# Mutating a nanobody against a bacterial ferredoxin

The starting design was a nanobody of 117 residues, and the model could not place it on its target with any confidence. That target was a ferredoxin from an unclassified Candidatus Peregrinibacteria bacterium, possibly a single domain of the protein. All structures here were generated by a model, and all effects on binding were predicted from them rather than measured.

Target sequence: MSDENNSAMPNSGPVVRSDGYELEVDRDLCVTLAVCLGLAPETFELDTEGKAVFKNPEGEDIHTLLEAAKGCPVNAIIIRNKEGKRLWPDPEVD

Starting nanobody: QVQLQESGGGLVQPGGSLRLSCAASGFTFSDYEMRWYRQAPGEEREFVAFINEDGDSTNYADSVKGRFTISRDNGKNTLYLQMNSLKPEDTAVYFCVANGKYRDFSWGQGTQVTVSS

Predicted complex (target, then binder):
Amino acid sequence: MSDENNSAMPNSGPVVRSDGYELEVDRDLCVTLAVCLGLAPETFELDTEGKAVFKNPEGEDIHTLLEAAKGCPVNAIIIRNKEGKRLWPDPEVD
Amino acid sequence: QVQLQESGGGLVQPGGSLRLSCAASGFTFSDYEMRWYRQAPGEEREFVAFINEDGDSTNYADSVKGRFTISRDNGKNTLYLQMNSLKPEDTAVYFCVANGKYRDFSWGQGTQVTVSS
Repeated sequence: MSDENNSAMPNSGPVVRSDGYELEVDRDLCVTLAVCLGLAPETFELDTEGKAVFKNPEGEDIHTLLEAAKGCPVNAIIIRNKEGKRLWPDPEVD
Repeated sequence: QVQLQESGGGLVQPGGSLRLSCAASGFTFSDYEMRWYRQAPGEEREFVAFINEDGDSTNYADSVKGRFTISRDNGKNTLYLQMNSLKPEDTAVYFCVANGKYRDFSWGQGTQVTVSS
């Protein structure tokens, strides 16, 4: 009936931060890991399906977010700079 | 290999409308996320709108919400931006942007939009 305000989709991004960095969670790869909540607890939360989503993309500095992304064993967190260059997953491995 | 060509820019009065198009080739269009960015003189490029591969998820910069609508036609390999209620601060070069999963952005050449009385 009143699902307009409560039908918030999981916010897996992409989201653009005020400093221009773009963040995204690949929901297909995300396997309910709590690593990012431990490393970036102000940025991420788990949705009702146990997937990492953004609660506040400005919650940590970009260095901390890169460390959280690197800590994800399935590389589900994607970070690009303001020119659109992918910083993580590691572009030199591609 | 990714080729993006914007069109539809021009001069328009405040309160007017324009529709931008971006013709895409050299890649499988339906596998790519698409975006519009813009750059006003002397400023950095800024995000305008996002649309996912299927077109069922979109996002907008706060400054354009309610006035601009991003859409795509995967059958025609074309991205669109409908711009309504245009303001002088919307004056900028508008860029079509594509990225494949886990790839860097590919940028179009840009089309000029000028909103002036």

Residues are numbered sequentially along each chain, not by an antibody scheme. Each step mutated the nanobody and compared the variant with the working design, meaning the best one so far.

## Step 1: Asn99→His

Asn99, in CDR3, had no assignable contacts because the starting pose was uncertain. The predicted verdict on replacing it with histidine was reduced binding. The variant also lacked a reliable pose, so no structural explanation was available, and Asn99 stayed.

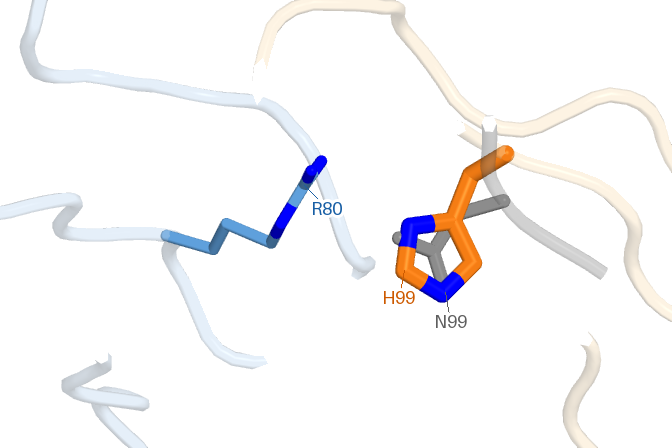
Asn99→His near target Arg80, with the old side chain in gray, the new one in orange and the target in blue. Here and below, any dashes link polar atoms that lie close in one sampled model; the text counts only contacts that most of the models share.

## Step 2: Ser57→Tyr + Gly100→Lys

Ser57 in CDR2 and Gly100 in CDR3 likewise had no known partners. Relative to the working design, the computed outcome of mutating both was a gain.

The nanobody now had a discernible pose. Tyr57 lay against target Gly13 and hydrogen-bonded to the backbone of Pro14, while Lys100 only grazed target Arg80. Glycine leaves room for an aromatic ring to approach the main chain, which may have helped, but neither mutation was tested alone. Both entered the working design.

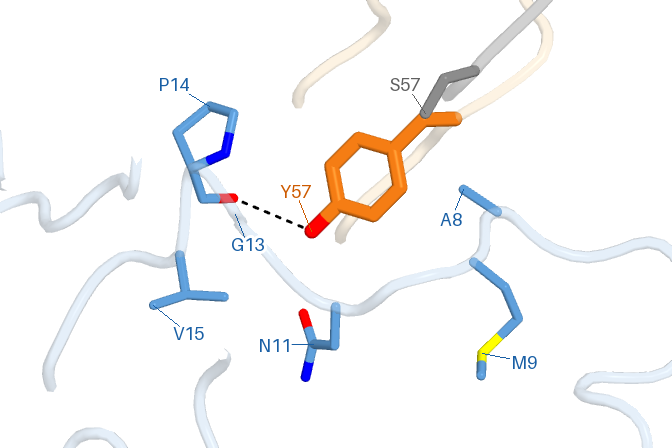
Ser57→Tyr beside target Met9, Gly13 and Pro14.

## Step 3: Arg35→Ser

Arg35, in CDR1, formed a salt bridge with target Glu22, although it also lay near the like charge of target Arg80. Once serine was introduced, the modelled interaction weakened sharply. The pose became uncertain again, suggesting that the bridge was worth more than any relief from repulsion. Arg35 was retained.

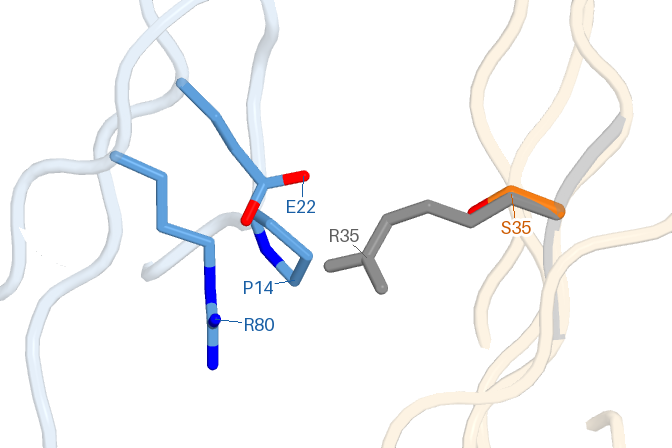
Arg35→Ser, laid onto the working design's pose, with target Pro14, Glu22 and Arg80.

## Step 4: Asp56→Leu

Asp56, in CDR2, made only glancing contact with target Ala8. The change to leucine was roughly neutral for predicted binding.

Leu56 merely brushed target Asn6 and Met9, so the position seemed too peripheral for its chemistry to matter much. Elsewhere, nanobody Asp104 gained packing and a salt bridge with target Lys85, to no net benefit. The mutation was not kept.

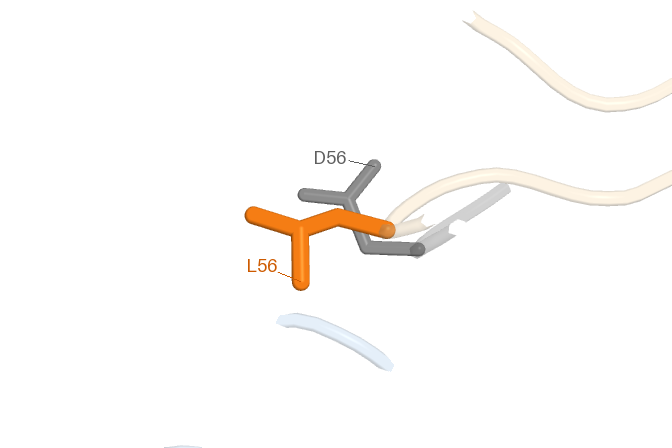
Asp56→Leu, with no target residue close enough to be drawn.

## Step 5: Lys101→Phe + Asp104→Leu

In CDR3, Lys101 packed against target Glu24 and Ile78, formed a salt bridge with Glu24, and hydrogen-bonded through its backbone to Arg80. Asp104 hydrogen-bonded to the backbone of target Arg86. The computed verdict on the pair of mutations was greatly reduced binding.

No dependable pose remained. Hydrophobic side chains could not reproduce the lost polar contacts, a plausible cause, though the blame could not be divided between them. Both were discarded.

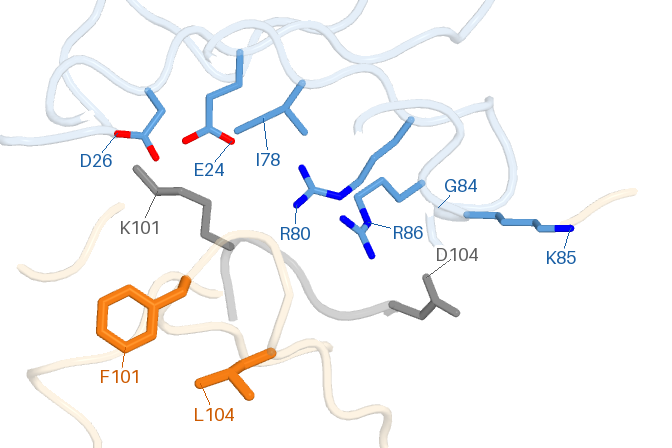
Lys101→Phe + Asp104→Leu near target Glu24, Ile78, Arg80 and Arg86.

## Step 6: Glu33→Asp + Tyr102→Arg

Glu33, in CDR1, sat close to the like charge of target Glu24. Tyr102, in CDR3, packed against target Asp26, Ile78 and Pro89, hydrogen-bonded to Asp26, and made a backbone hydrogen bond to Arg86. Against the working design, the predicted outcome was a wash.

The shorter Asp33 just reached target Pro14. Arg102 formed salt bridges with target Asp26 and Asp94, bonded to the backbone of Asn75 and still touched Pro89, but gave up Ile78 and Arg86. Nanobody Tyr57 also lost its packing against target Gly13. Gains and losses may have cancelled, and neither mutation was kept.

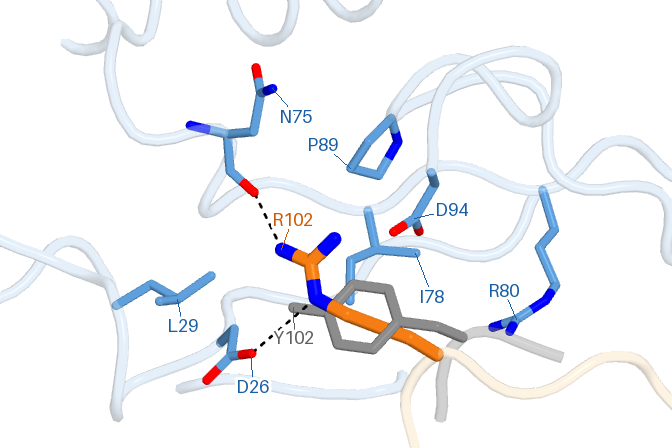
Tyr102→Arg among target Asp26, Asn75, Ile78, Pro89 and Asp94.

## Step 7: Glu33→Arg

Nanobody Glu33 still faced target Glu24, acid against acid. Once arginine was introduced, the modelled interaction strengthened greatly.

Arg33 formed a salt bridge with Glu24. Nanobody Lys101 left that residue and paired with target Asp26 instead, while Tyr102 stopped packing against Asp26 and Tyr57 gained packing against target Pro14. The likely explanation was that repulsion had become attraction, and that each of these target acids now had its own positive partner. Arg33 joined the working design.

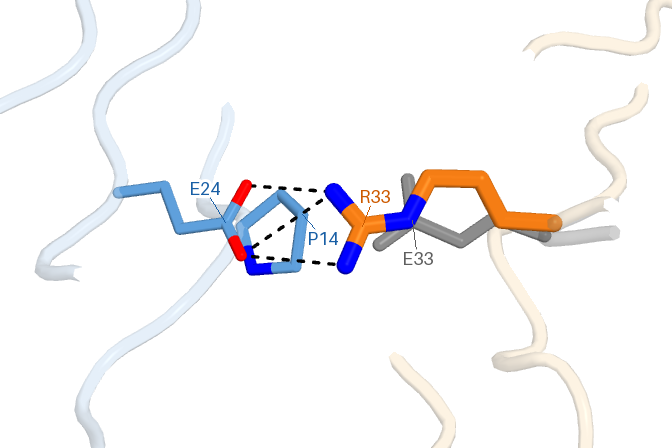
Glu33→Arg beside target Pro14 and Glu24.

## Step 8: Arg33→His

Nanobody Arg33 now held the salt bridge to target Glu24. The change to histidine hurt predicted binding. His33 scarcely reached Glu24, and nanobody Lys101 resumed its bridge to that residue. Histidine, shorter and mostly uncharged at neutral pH, was probably unable to do arginine's job. Arg33 stayed.

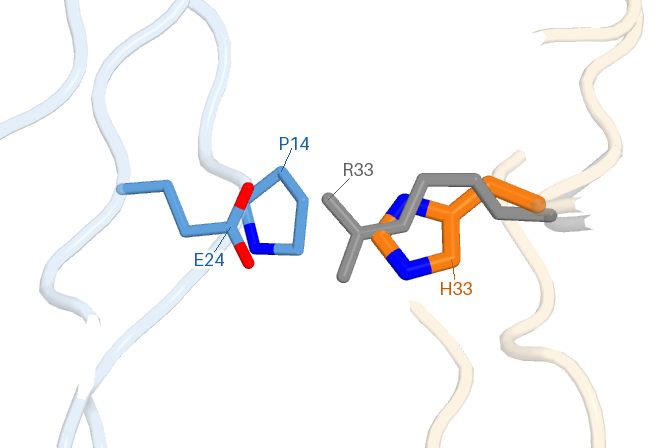
Arg33→His beside target Pro14 and Glu24.

## Step 9: Arg33→Lys + Tyr102→Gln

Nanobody Arg33 paired with target Glu24, while Tyr102 rested on target Ile78 and Pro89 and hydrogen-bonded to Asp26 and Arg86. The predicted verdict on the double mutation was much weaker binding.

The local contacts did little to explain this. Lys33 kept the salt bridge, and Gln102 kept tyrosine's partners while adding hydrogen bonds with target Asn75 and Arg80. However, nanobody Lys101 lost both its bridge to target Asp26 and its packing against Ile78. Either mutation might have disturbed this neighbor, and both were rejected.

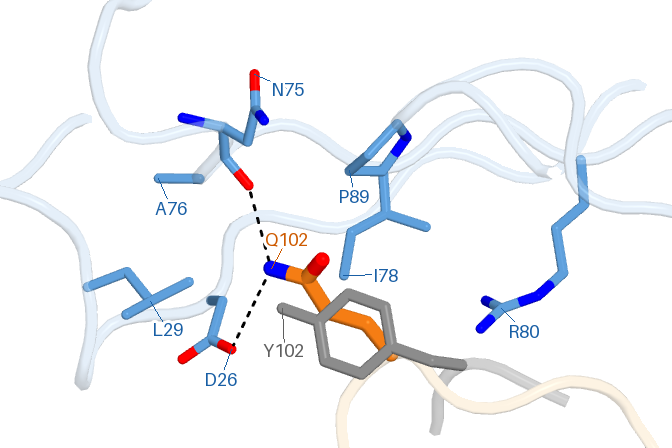
Tyr102→Gln among target Asp26, Asn75, Ile78, Arg80 and Pro89.

## Step 10: Arg33→Met

Methionine offered a long, flexible side chain without the charge that tied nanobody Arg33 to target Glu24. Compared with the working design, the computed outcome was a loss.

Met33 settled against target Pro14. Nanobody Lys101 again bridged to Glu24 and lost its backbone bond to target Arg80, while Tyr102 regained packing against Asp26. Length alone was apparently no substitute for charge, and Arg33 remained.

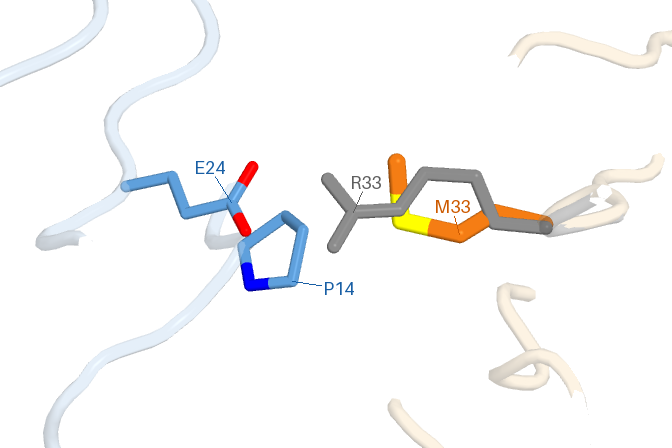
Arg33→Met beside target Pro14 and Glu24.

## Step 11: Arg35→Thr

Nanobody Arg35 still bridged to target Glu22, close to Arg80. With threonine in its place, the modelled interaction weakened severely. As with serine, the model could no longer settle on a pose. Both small hydroxyl side chains lacked the reach and charge to pair with Glu22, which suggested that this bridge anchored the complex. Arg35 was kept.

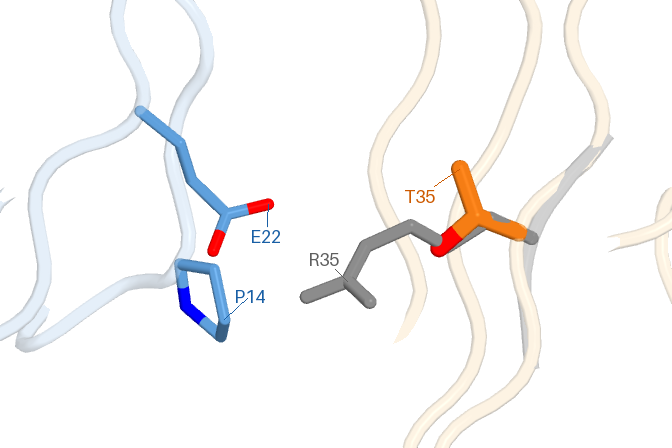
Arg35→Thr, laid onto the working design's pose, with target Pro14 and Glu22.

## Step 12: Phe50→Leu

Phe50, in CDR2, packed against target Pro14. The change to leucine was essentially neutral for predicted binding. Leu50 made the same contact, implying that a nonpolar surface sufficed here without an aromatic ring. With no clear advantage to leucine, Phe50 stayed.

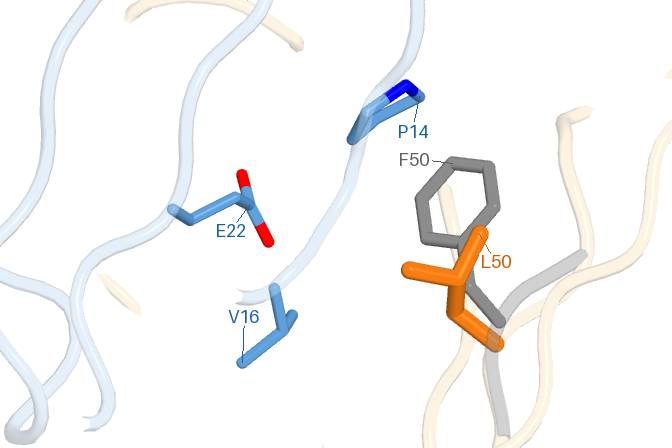
Phe50→Leu near target Pro14, Val16 and Glu22.

## Step 13: Asp104→Val + Phe105→Ile

In the working design's CDR3, Asp104 formed a salt bridge with target Arg80, packed against Lys85 and bonded to the backbone of Arg86. Phe105 lay against target Arg80 and Gly84. The computed verdict on these mutations was drastically reduced binding.

The variant could not be placed reliably. Removing the acid, removing the flat ring, or crowding the loop with adjacent β-branched residues could each have contributed. Neither mutation was carried forward.

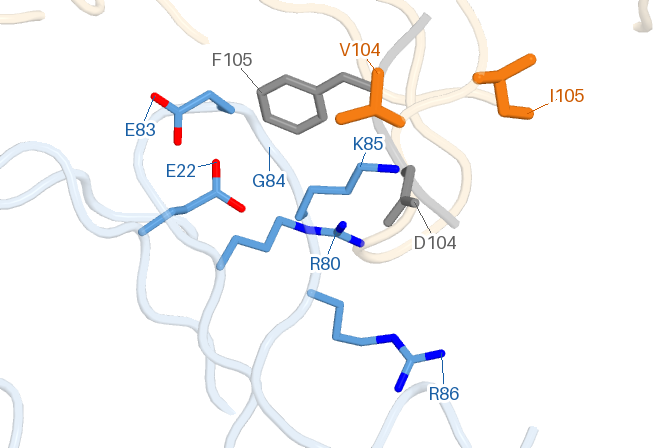
Asp104→Val + Phe105→Ile, laid onto the working design's pose, near target Arg80, Gly84, Lys85 and Arg86.

## Step 14: Lys101→Glu

Nanobody Lys101 bridged to target Asp26, packed against Ile78 and made a backbone hydrogen bond to Arg80. Relative to the working design, the predicted outcome of reversing its charge was a large loss.

Glu101 held no stable contact, probably because target Glu24 and Asp26 repelled it. Nanobody Tyr102 shifted to pack against those acids and bond to Arg80, losing its hydrogen bond to Asp26 and its contact with Pro89. Nanobody Asp104 also lost its bond to target Arg86. Lys101 was retained.

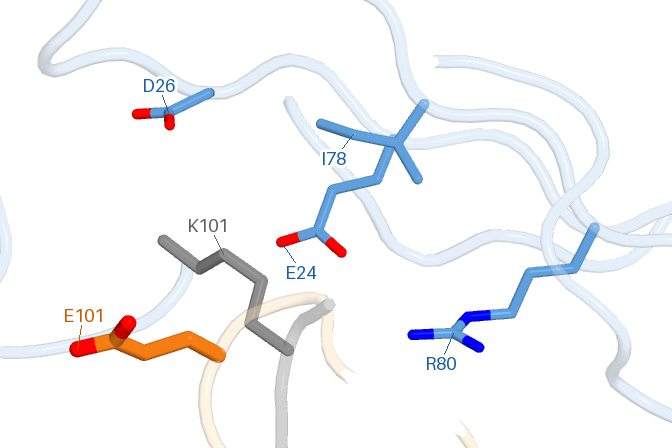
Lys101→Glu among target Glu24, Asp26, Ile78 and Arg80.

## Step 15: Tyr102→Glu

Nanobody Tyr102 combined packing against target Ile78 and Pro89 with hydrogen bonds to Asp26 and Arg86. Once glutamate was introduced, the modelled interaction weakened markedly.

Glu102 kept the backbone bond to Arg86, but lost the packing and placed a negative charge beside Asp26. Nanobody Lys101 also lost its contacts with target Ile78 and Arg80. Repulsion and poorer packing probably acted together, and Tyr102 stayed.

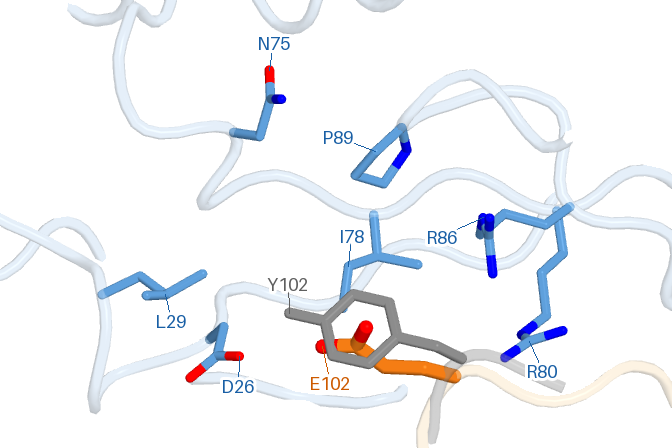
Tyr102→Glu among target Asp26, Ile78, Arg86 and Pro89.

## Step 16: Phe105→Trp

Nanobody Phe105 rested against target Arg80 and Gly84. The change to tryptophan helped predicted binding.

Trp105 kept those contacts and extended to target Glu83. The broader ring probably covered this loop more fully, outweighing the loss of the hydrogen bond between nanobody Asp104 and target Arg86. The mutation was adopted.

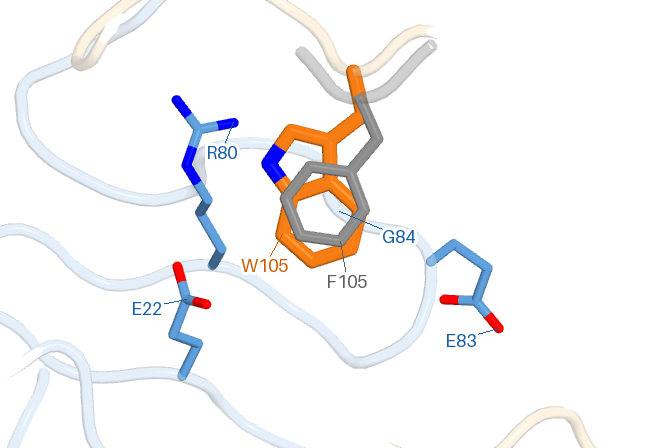
Phe105→Trp beside target Arg80, Glu83 and Gly84.

## The final design

The best design carried Glu33→Arg + Ser57→Tyr + Gly100→Lys + Phe105→Trp. It was predicted to bind far better than the starting nanobody, although its modelled interface was only moderately confident.

Final nanobody: QVQLQESGGGLVQPGGSLRLSCAASGFTFSDYRMRWYRQAPGEEREFVAFINEDGDYTNYADSVKGRFTISRDNGKNTLYLQMNSLKPEDTAVYFCVANKKYRDWSWGQGTQVTVSS

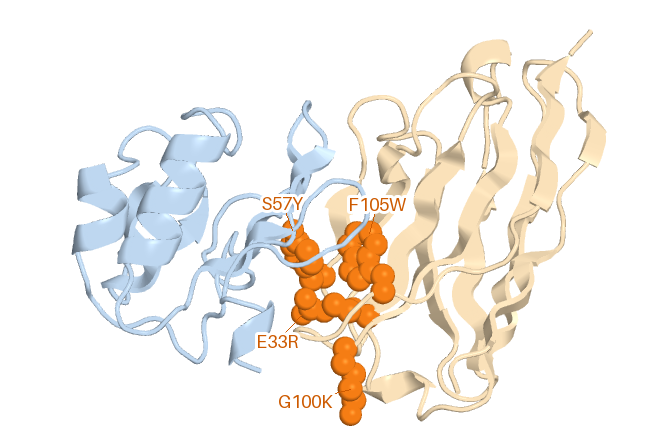
The final complex, with the target in pale blue, the nanobody in pale orange and the side chains that differ from the start as orange spheres.

## What this target wants from a binder

The predictions favored long, positive side chains facing the target's acids: nanobody Arg35 against Glu22, Arg33 against Glu24, and Lys101 against Asp26.

They also favored aromatic rings around these salt bridges. Nanobody Tyr102 covered target Ile78 and Pro89 while bonding to Asp26, and Trp105 spanned Arg80, Glu83 and Gly84. Tyr57 lay along target Met9, Gly13 and Pro14, though its benefit was never separated from that of Lys100. Nanobody position 50 accepted either phenylalanine or leucine against Pro14, and position 56 mattered little.

Further contacts in the final model went untested. Framework Glu44 paired with target Lys82, framework Phe47 packed against Val16, nanobody Asn59 bonded to the backbone of Pro14, and the backbone of nanobody Arg103 bonded to Arg80.

The predictions argued against glutamate at nanobody positions 33, 101 and 102, histidine or methionine at 33, and small hydroxyl side chains at 35. Replacing Asp104 with a hydrophobic residue also fared badly, but only in double mutants, so its own role remained uncertain.